A binder for this site on 5-hydroxyisourate hydrolase from Deinococcus radiodurans faces a chemically mixed surface, mostly strands and loops, where charged and polar side chains lie among small nonpolar ones. There is limited hydrophobic area to bury, and any polar group that gets covered needs a partner to replace its water.

The target sequence: MSGHPGLTTHVLDTARGKPAAGVRVQLCRVTGDTRTPVTEAVTNSDGRTDAPLIERGSLKQGTYELTFHVADYFKGFVAAADPPFLDVVTLRFTVGDTSGHYHVPLVMTPWSYSTYRGS

The starting nanobody: EVQLLESGGGLVQPGGSLRLSCAASGFTISSYLMSWVRQAPGKGPEWVSGIWAGGGVTYYADSVQGRFTISRDNSKNTLYLQMNSLRAEDTAVYYCARATQVRKTDDGFKGTYDSRGQGTLVTVSS

Co-folded model of the target and the binder:
């Protein structure tokens, strides 16, 4: 197995009770007003990315934004609004201790979302 | 059927410029993370530049930052790489690739690709 994960995500579609495959996610590091790209990925059939968003050896202290393209995922779903209520969801969080694993999932419906720090 | 066709390579002197093109078919280029990857003789592939799906955020390997510019023309479904201030070490076959993930590592960026073209040769020689 390649390296230990430093930062990962998992996307769950709780409107339909399944992992959310095909969600585009984009990660950047934030310094002041500047956003530096770190990772872009599309979730697989398990609602995860095929590799960690950041491997542990590459994880740096700082502020990050992880953006999920929720509206694109729910396009055509009968319970979704037109225009969609949630367009993109951006989670802004801080990494302090780089020796650990940060798991930052998204649990979502067309109308709501939640996140938490896992491990 | 996904197809990527690179063009625009050739022989150029150090300090010169080239523009590479990649015509895509079978998918909408703006809906995917697109990359340029190069492979010099006797070396492994090196990620050069990428452009995010949708909003078009661009990013570059340190070795080409400030000299190369990635762009796309959605009306022509075409990806470009403008290469300026070319150096001998830029000599390589350049590939257009559709990525499922590109992530920063200690050694630069590493990509996972589901499609790539056959490449176009760029030779920089004095």
């Amino acid at each position: 197995m390649s390296g230990h994960p430093g930062l990962t995500t998992h996307v769950l579609d709780t409107a339909r009770g399944k992992p959310a495959a095909g969600v585009r996610v984009q990660l950047c590091r934030v310094t002041g007003d500047t956003r530096t790209p770190v990772t872009e990925a599309v979730t697989n059939s398990d609602g995860r990315t095929d590799a960690p968003l950041i491997e542990r050896g590459s994880l740096k202290q700082g502020t990050y934004e992880l953006t999920f393209h929720v509206a694109d995922y729910f396009k055509g779903f009968v319970a979704a609004a037109d225009p969609p209520f949630l367009d993109v969801v951006t989670l802004r969080f801080t990494v302090g201790d780089t020796s650990g694993h940060y798991h930052v999932p998204l649990v979502m419906t067309p109308w709501s979302y939640s996140t938490y720090r896992g491990s | 059927e996904v197809q990527l066709l690179e063009s625009g390579g050739g022989l150029v002197q150090p300090g010169g410029s080239l523009r590479l093109s990649c015509a895509a078919s079978g998918f909408t280029i703006s809906s995917y993370l697109m990359s340029w990857v190069r492979q010099a003789p006797g070396k492994g592939p090196e990620w050069v530049s990428g452009i995010w799906a949708g909003g078009g955020v661009t990013y570059y390997a340190d070795s080409v930052q400030g000299r190369f510019t990635i762009s796309r023309d959605n009306s022509k479904n075409t990806l470009y790489l403008q290469m300026n201030s070319l150096r001998a070490e830029d000599t390589a076959v350049y590939y257009c690739a559709r990525a499922t993930q590109v992530r920063k590592t200690d050694d630069g960026f590493k990509g996972t690709y589901d499609s790539r073209g056959q490449g176009t040769l760029v030779t920089v020689s004095s």

Numbering is sequential along each chain and follows no antibody scheme. All structures and effects on binding came from a computed assessment of the interface, and none was measured. The starting nanobody could not be placed on the target with confidence.

Round 1 made three CDR3 substitutions, T100N, V102I and K104F, and the calculation rated the result as poorly as the start. Added hydrophobic bulk at 102 and 104 produced no defined pose, and the changes were dropped.

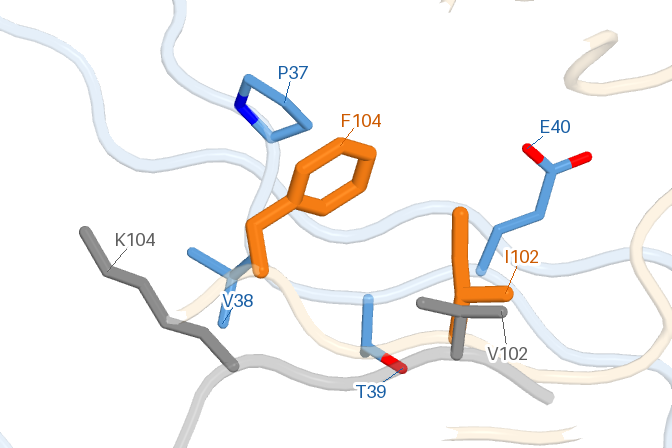
K104F and V102I, with old side chains in gray, new ones in orange and target Pro37, Val38, Thr39 and Glu40 in blue. The close-ups each come from a single predicted structure, whose polar contacts are dashed; a bond that most other predictions lack is treated as absent in the text.

In round 2, I29V in CDR1 and Q101H in CDR3 left predicted binding unchanged. With one side chain trimmed and an amide exchanged for an imidazole, the nanobody still had no reliable placement.

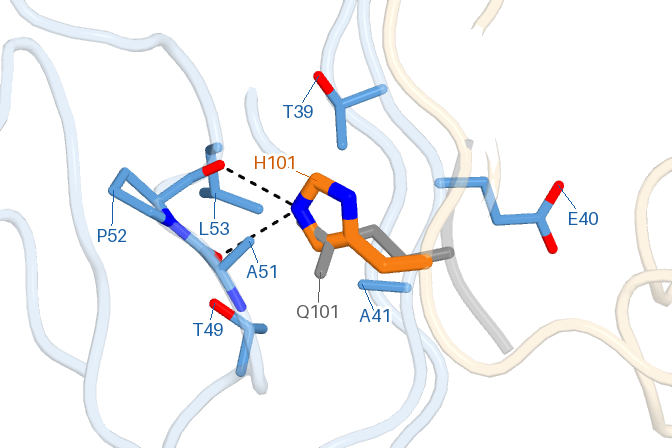
Q101H with target residues including Thr39, Ala41, Ala51 and Pro52.

Round 3 paired T100M with Q101Y, and the modelled interface was no better. Larger, less polar side chains at these neighbouring CDR3 positions did not settle the loop on the target.

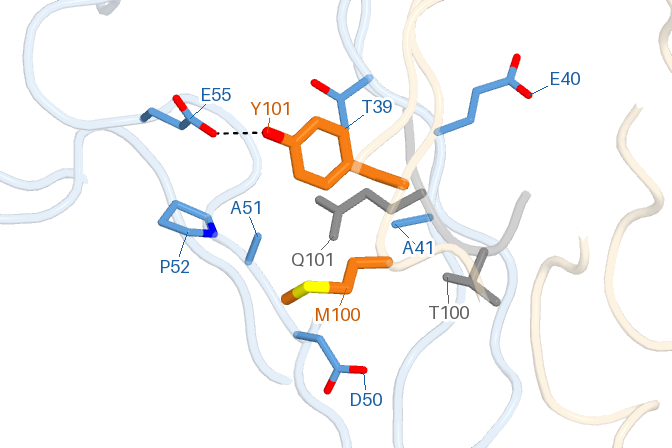
Q101Y and T100M with target residues including Glu40, Ala41, Asp50 and Ala51.

Q101H and K104S, in round 4, made no difference to the prediction. Removing the lysine's positive charge from CDR3 alongside the histidine substitution left the pose uncertain.

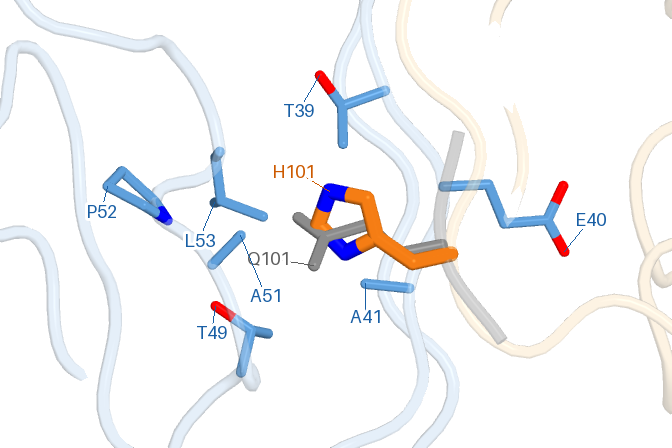
Q101H beside target Thr39 to Ala41 and Ala51 to Leu53.

Round 5 combined W52H and A53H in CDR2 with R103V in CDR3, and the calculation was indifferent. Two imidazoles and a small branched side chain yielded no contacts firm enough to interpret.

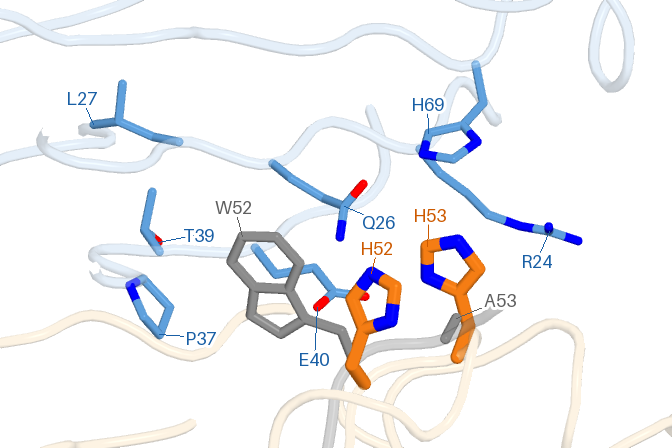
W52H and A53H with target residues including Gln26, Pro37, Glu40 and His69.

With W52Y in CDR2 and V102R and T105H in CDR3, round 6 left predicted affinity as poor as before. Position 52 stayed aromatic, CDR3 became more basic, and no clear binding mode emerged.

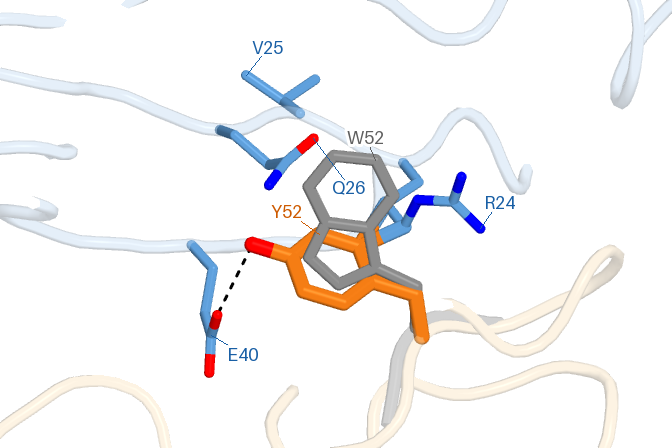
W52Y with target Arg24, Val25, Gln26 and Glu40, the old binder laid onto the new pose.

Round 7 tried A53Y with Q101H and came out level with the start. A new ring in each of CDR2 and CDR3 still left the nanobody's position unresolved.

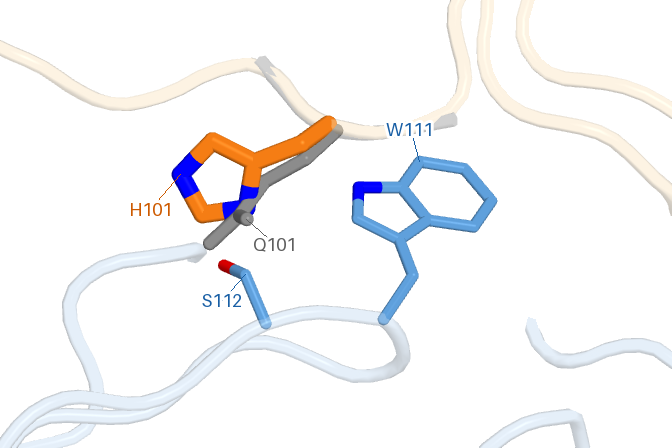
Q101H with target Trp111 and Ser112, the old binder superimposed on the new pose.

Round 8 joined L33H in CDR1 to T100N and K104F, with no change in predicted binding. The CDR3 pair from round 1 gave no dependable pose in this company either, and the starting sequence remained the best design so far.

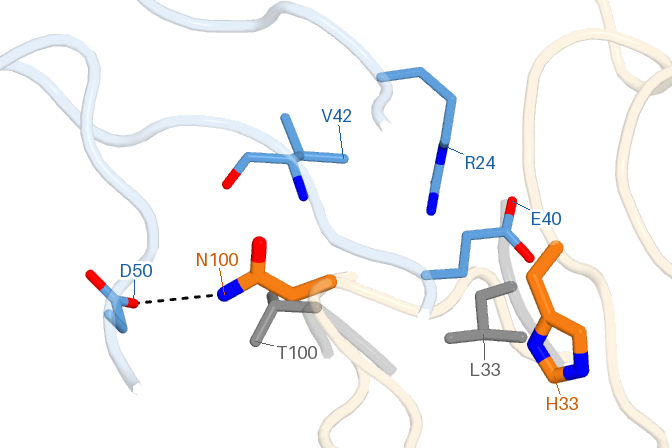
T100N and L33H with target Arg24, Glu40, Val42 and Asp50.

Round 9 made W52L and G54Y in CDR2, and the modelled interface improved. The nanobody now took a defined pose, with its Leu52 against target Gln26 and Glu40 and its Tyr54 against target His69 and Asp72. Leucine may fit where the indole was too bulky, while tyrosine offers a broad packing surface that glycine lacks, though their contributions cannot be separated. Both substitutions were carried forward.

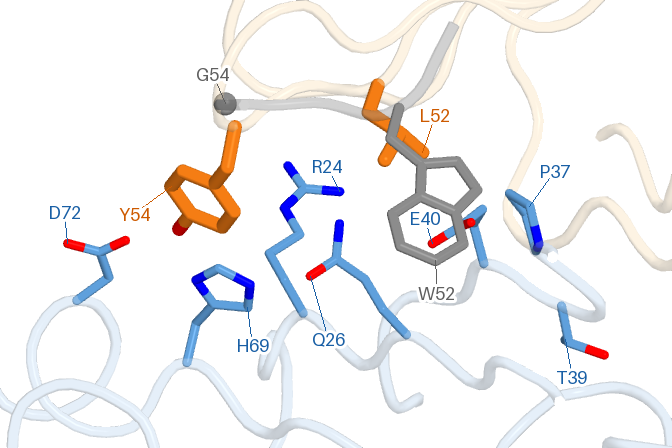
W52L and G54Y with target residues including Gln26, Glu40, His69 and Asp72.

In round 10, Y54G and Q101R were strongly disfavored by the calculation, and the pose dissolved. The reversion removed the CDR2 ring's packing. The binder's Gln101 had rested against target Thr39, Ala41 and Ala51 and hydrogen bonded to the backbone of Ala51 and Pro52, a niche that probably suits a neutral amide better than a longer, charged arginine. Either change could explain the loss, and neither was kept.

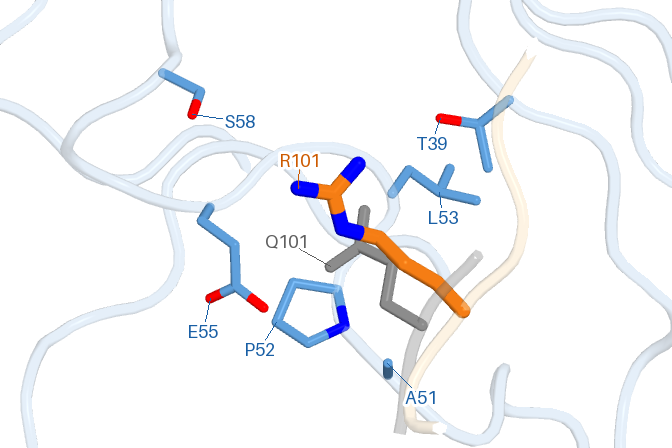
Q101R with target residues including Thr39, Ala51, Pro52 and Glu55, the old binder laid onto the new pose.

Round 11 introduced R103D and T112N in CDR3, and predicted affinity decreased sharply, with no reliable pose remaining. The binder's Arg103 had lain against target Thr39 and formed a salt bridge with target Glu55, whereas its Thr112 only grazed target Asp50 and Ala51. Placing a carboxylate near Glu55 is the likelier culprit, although it was not tested alone. The round 9 design stood.

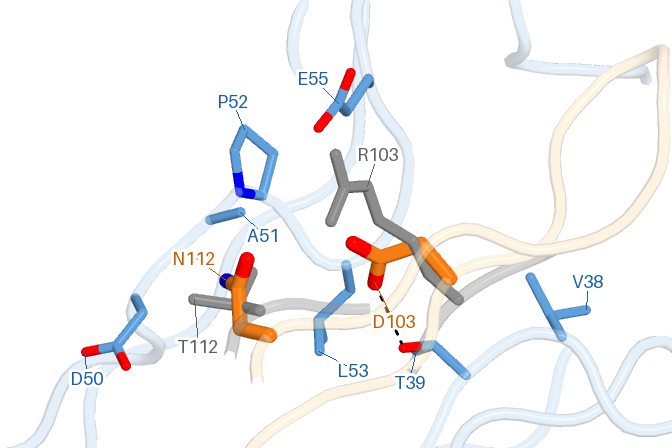
R103D and T112N with target residues including Thr39, Asp50, Ala51 and Glu55.

S31D in CDR1 and Y59I in CDR2 made up round 12, which was predicted to bind more weakly, though with some doubt. The binder's Asp31 kept the serine's main-chain hydrogen bond to target Arg24 and added packing against it. Its Tyr59 had touched target Pro37 and hydrogen bonded to target Glu40, but the shorter isoleucine, lacking a hydroxyl, made no lasting contact. That loss may have outweighed new contacts from binder Leu52 and Tyr54, and the pair was set aside.

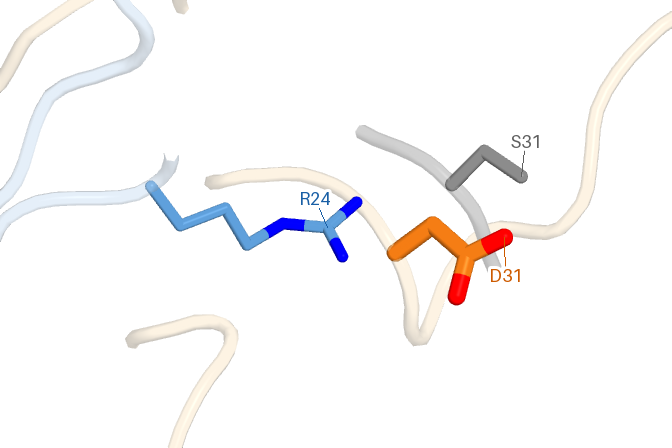
S31D with target Arg24.

Round 13 tested Y32D in CDR1 with T100Y in CDR3, and the modelled interface deteriorated severely, leaving no defined pose. The binder's Tyr32 had only brushed target Arg24, while its Thr100 had paired backbone to backbone with target Val42 and hydrogen bonded to target Asp50. A bulky ring at 100 might disturb that close approach, or the ring at 32 may have mattered more than its light contact suggested. Both changes were discarded.

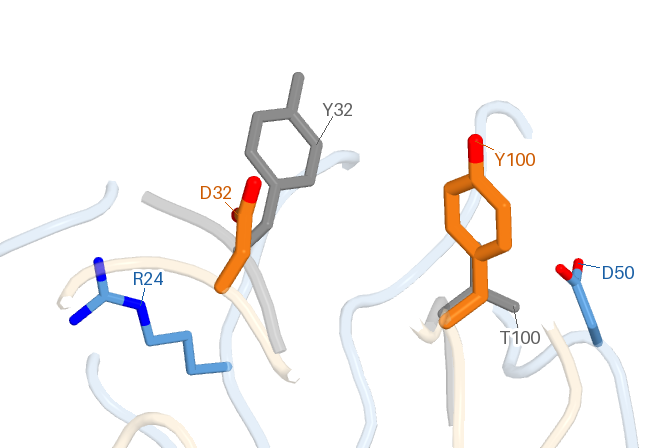
T100Y and Y32D with target Arg24 and Asp50.

Round 14 combined S31D with T100K and K104V in CDR3, and the design was predicted to bind much more tightly. The pose shifted, and binder Asp31 now formed a salt bridge with target Arg24, despite lying near the like charge of target Asp72. Binder Lys100 kept the backbone pairing with target Val42 but gave up the hydrogen bond to Asp50, with no salt bridge in its place. Binder Val104, a residue well suited to strands, kept the backbone pairing with target Val38 and packed against Pro37 instead of Val38.

Elsewhere, binder Tyr32 settled onto target Arg24 and Val42, and binder Leu52 reached target Pro37, while the binder's Tyr54, Tyr59 and Gln101 each lost some packing. S31D had made no salt bridge in round 12, so its value probably depends on the pose. No single substitution can take the credit, and all three were carried forward.

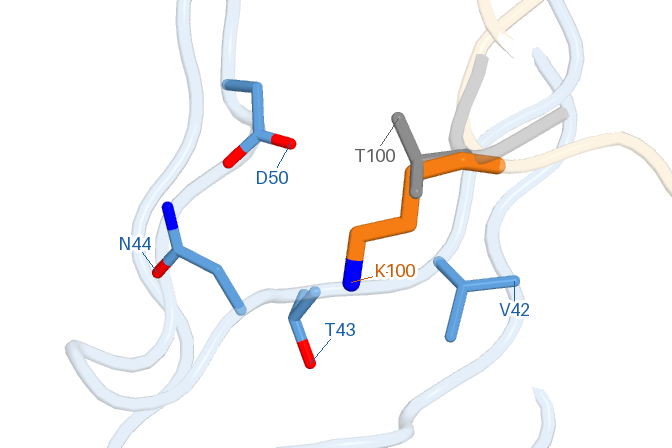
T100K with target Val42, Thr43, Asn44 and Asp50.

In round 15, D31S, L52W and K100T restored three starting residues, and the calculation heavily disfavored them. The nanobody could no longer be placed reliably. Serine cannot form the salt bridge with target Arg24, and tryptophan may crowd the spot where leucine met target Pro37 and Glu40. Since binder Ser31 and Thr100 had allowed a defined pose in round 9, suspicion falls on the tryptophan, without proof. The round 14 design remained the best so far.

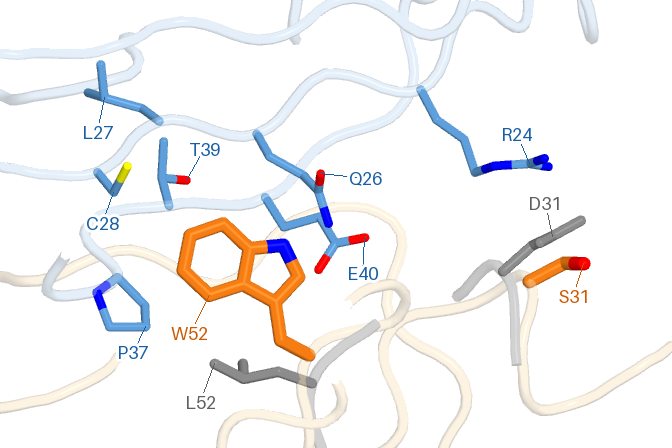
L52W and D31S with target residues including Arg24, Gln26, Pro37 and Glu40.

Round 16 made V57Y in CDR2 and T112R in CDR3, and predicted affinity fell steeply. Neither original residue had a persistent target contact, nor did the new arginine. Binder Tyr57 packed against target Pro37 and hydrogen bonded to the backbone of Arg35, and binder Tyr54 gained contacts with target Arg24 and His69, but binder Tyr32 lost its packing on target Arg24 and Val42. These exchanges do not readily explain so large a decline. Neither substitution was retained.

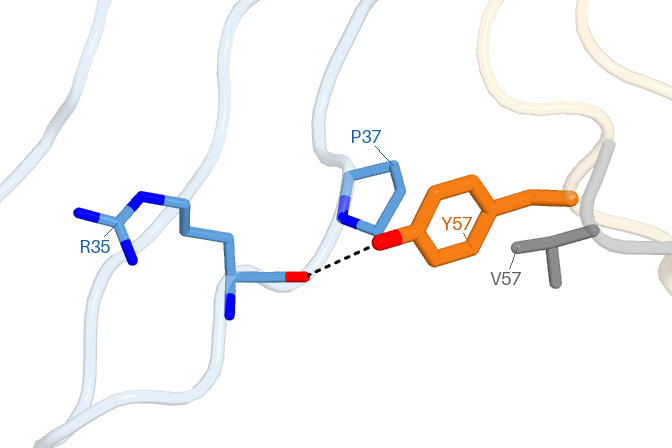
V57Y with target Arg35 and Pro37.

With L33A in CDR1 and R103T in CDR3, round 17 increased predicted affinity. Binder Leu33 had pressed against target Glu40, which alanine only skimmed. Binder Arg103, no longer bridged to target Glu55 in the shifted pose, had made just glancing contact with target Val38 and Thr39, whereas threonine hydrogen bonded to Thr39. A short, strand-favoring side chain plausibly fits better here, and alanine may give Glu40 more room. Although binder Val104 lost its packing on target Pro37, both substitutions were carried forward.

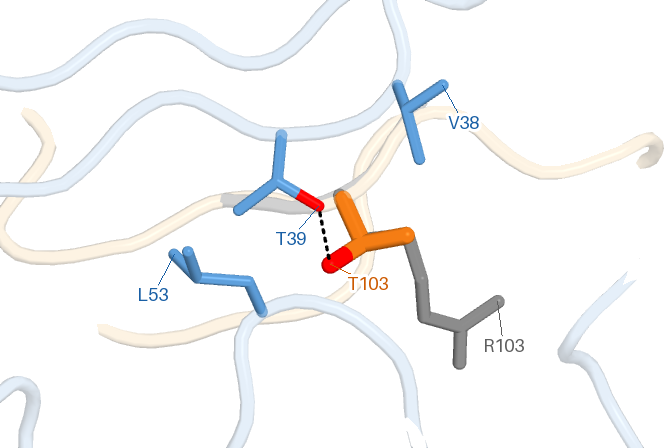
R103T with target Val38, Thr39 and Leu53.

Round 18 tried K100N and T103R in CDR3, and the modelled interface deteriorated. Binder Asn100 kept the backbone pairing with target Val42 and gained a hydrogen bond to Asp50, but lost the packing that lysine had by then made on Val42. Binder Arg103 traded the hydrogen bond with target Thr39 for contact with target Ile54. The binder's Tyr32 also lost its packing on target Arg24, and its Gln101 a hydrogen bond to the target's Asp50 backbone. The losses apparently outweighed the gains, and the pair was dropped.

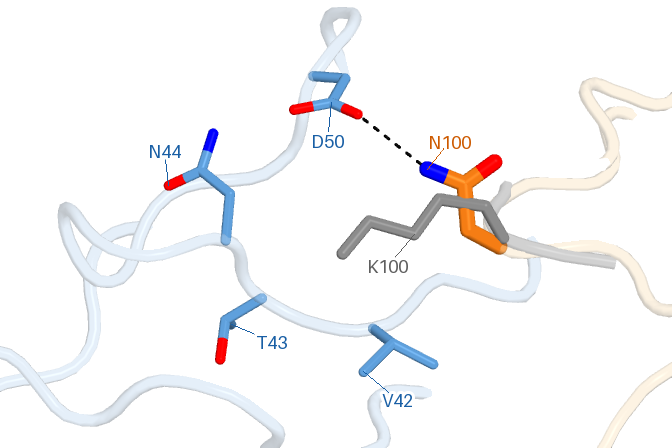
K100N with target Val42, Thr43, Asn44 and Asp50.

The best design overall was that of round 17, carrying S31D, L33A, W52L, G54Y, T100K, R103T and K104V. It had a confidently modelled interface and was predicted to bind far more tightly than the start.

Its sequence: EVQLLESGGGLVQPGGSLRLSCAASGFTISDYAMSWVRQAPGKGPEWVSGILAYGGVTYYADSVQGRFTISRDNSKNTLYLQMNSLRAEDTAVYYCARAKQVTVTDDGFKGTYDSRGQGTLVTVSS

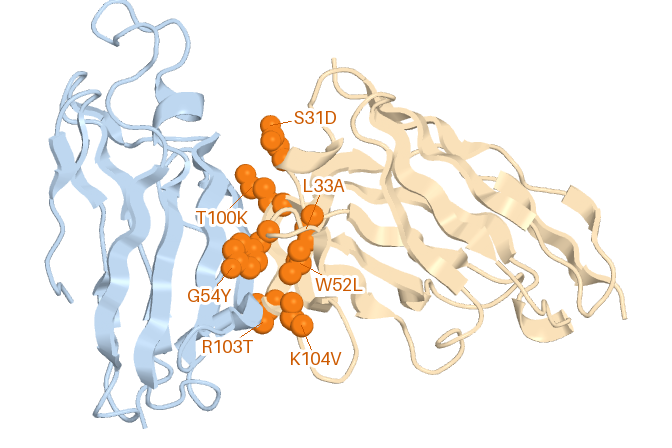
The whole final complex, with the target in pale blue, the binder in pale orange and side chains that differ from the start as orange spheres.

What the predictions favor against this target is a CDR3 lying alongside its exposed strand, with the backbone of binder positions 100, 102 and 104 hydrogen bonded to that of target Val42, Glu40 and Val38. The favored side chains along this stretch were lysine at 100, packing on Val42; glutamine at 101, bonding to the target backbone from Asp50 to Pro52; and compact, branched valine, threonine and valine at 102 to 104, with the hydroxyl reaching target Thr39.

In CDR1 they favor an acid at 31 for target Arg24, an aromatic ring at 32 against Arg24 and Val42, and a small residue at 33. In CDR2 they favor a medium aliphatic residue at 52 against target Pro37 and Glu40, and tyrosine at 54, which ended up against target Cys28 and Pro37, with the binder backbone at 53 and 54 hydrogen bonded to Glu40.

Because substitutions always came in groups, the cautions are inferences. The predictions argue against tryptophan at 52, removing the rings at 32, 54 or possibly 59, tyrosine at 100, arginine at 101, an acid at 103, and added bulk at the peripheral positions 57 and 112. New contacts appeared in several disfavored designs, so an extra contact seems worth having only when weighed against what it displaces.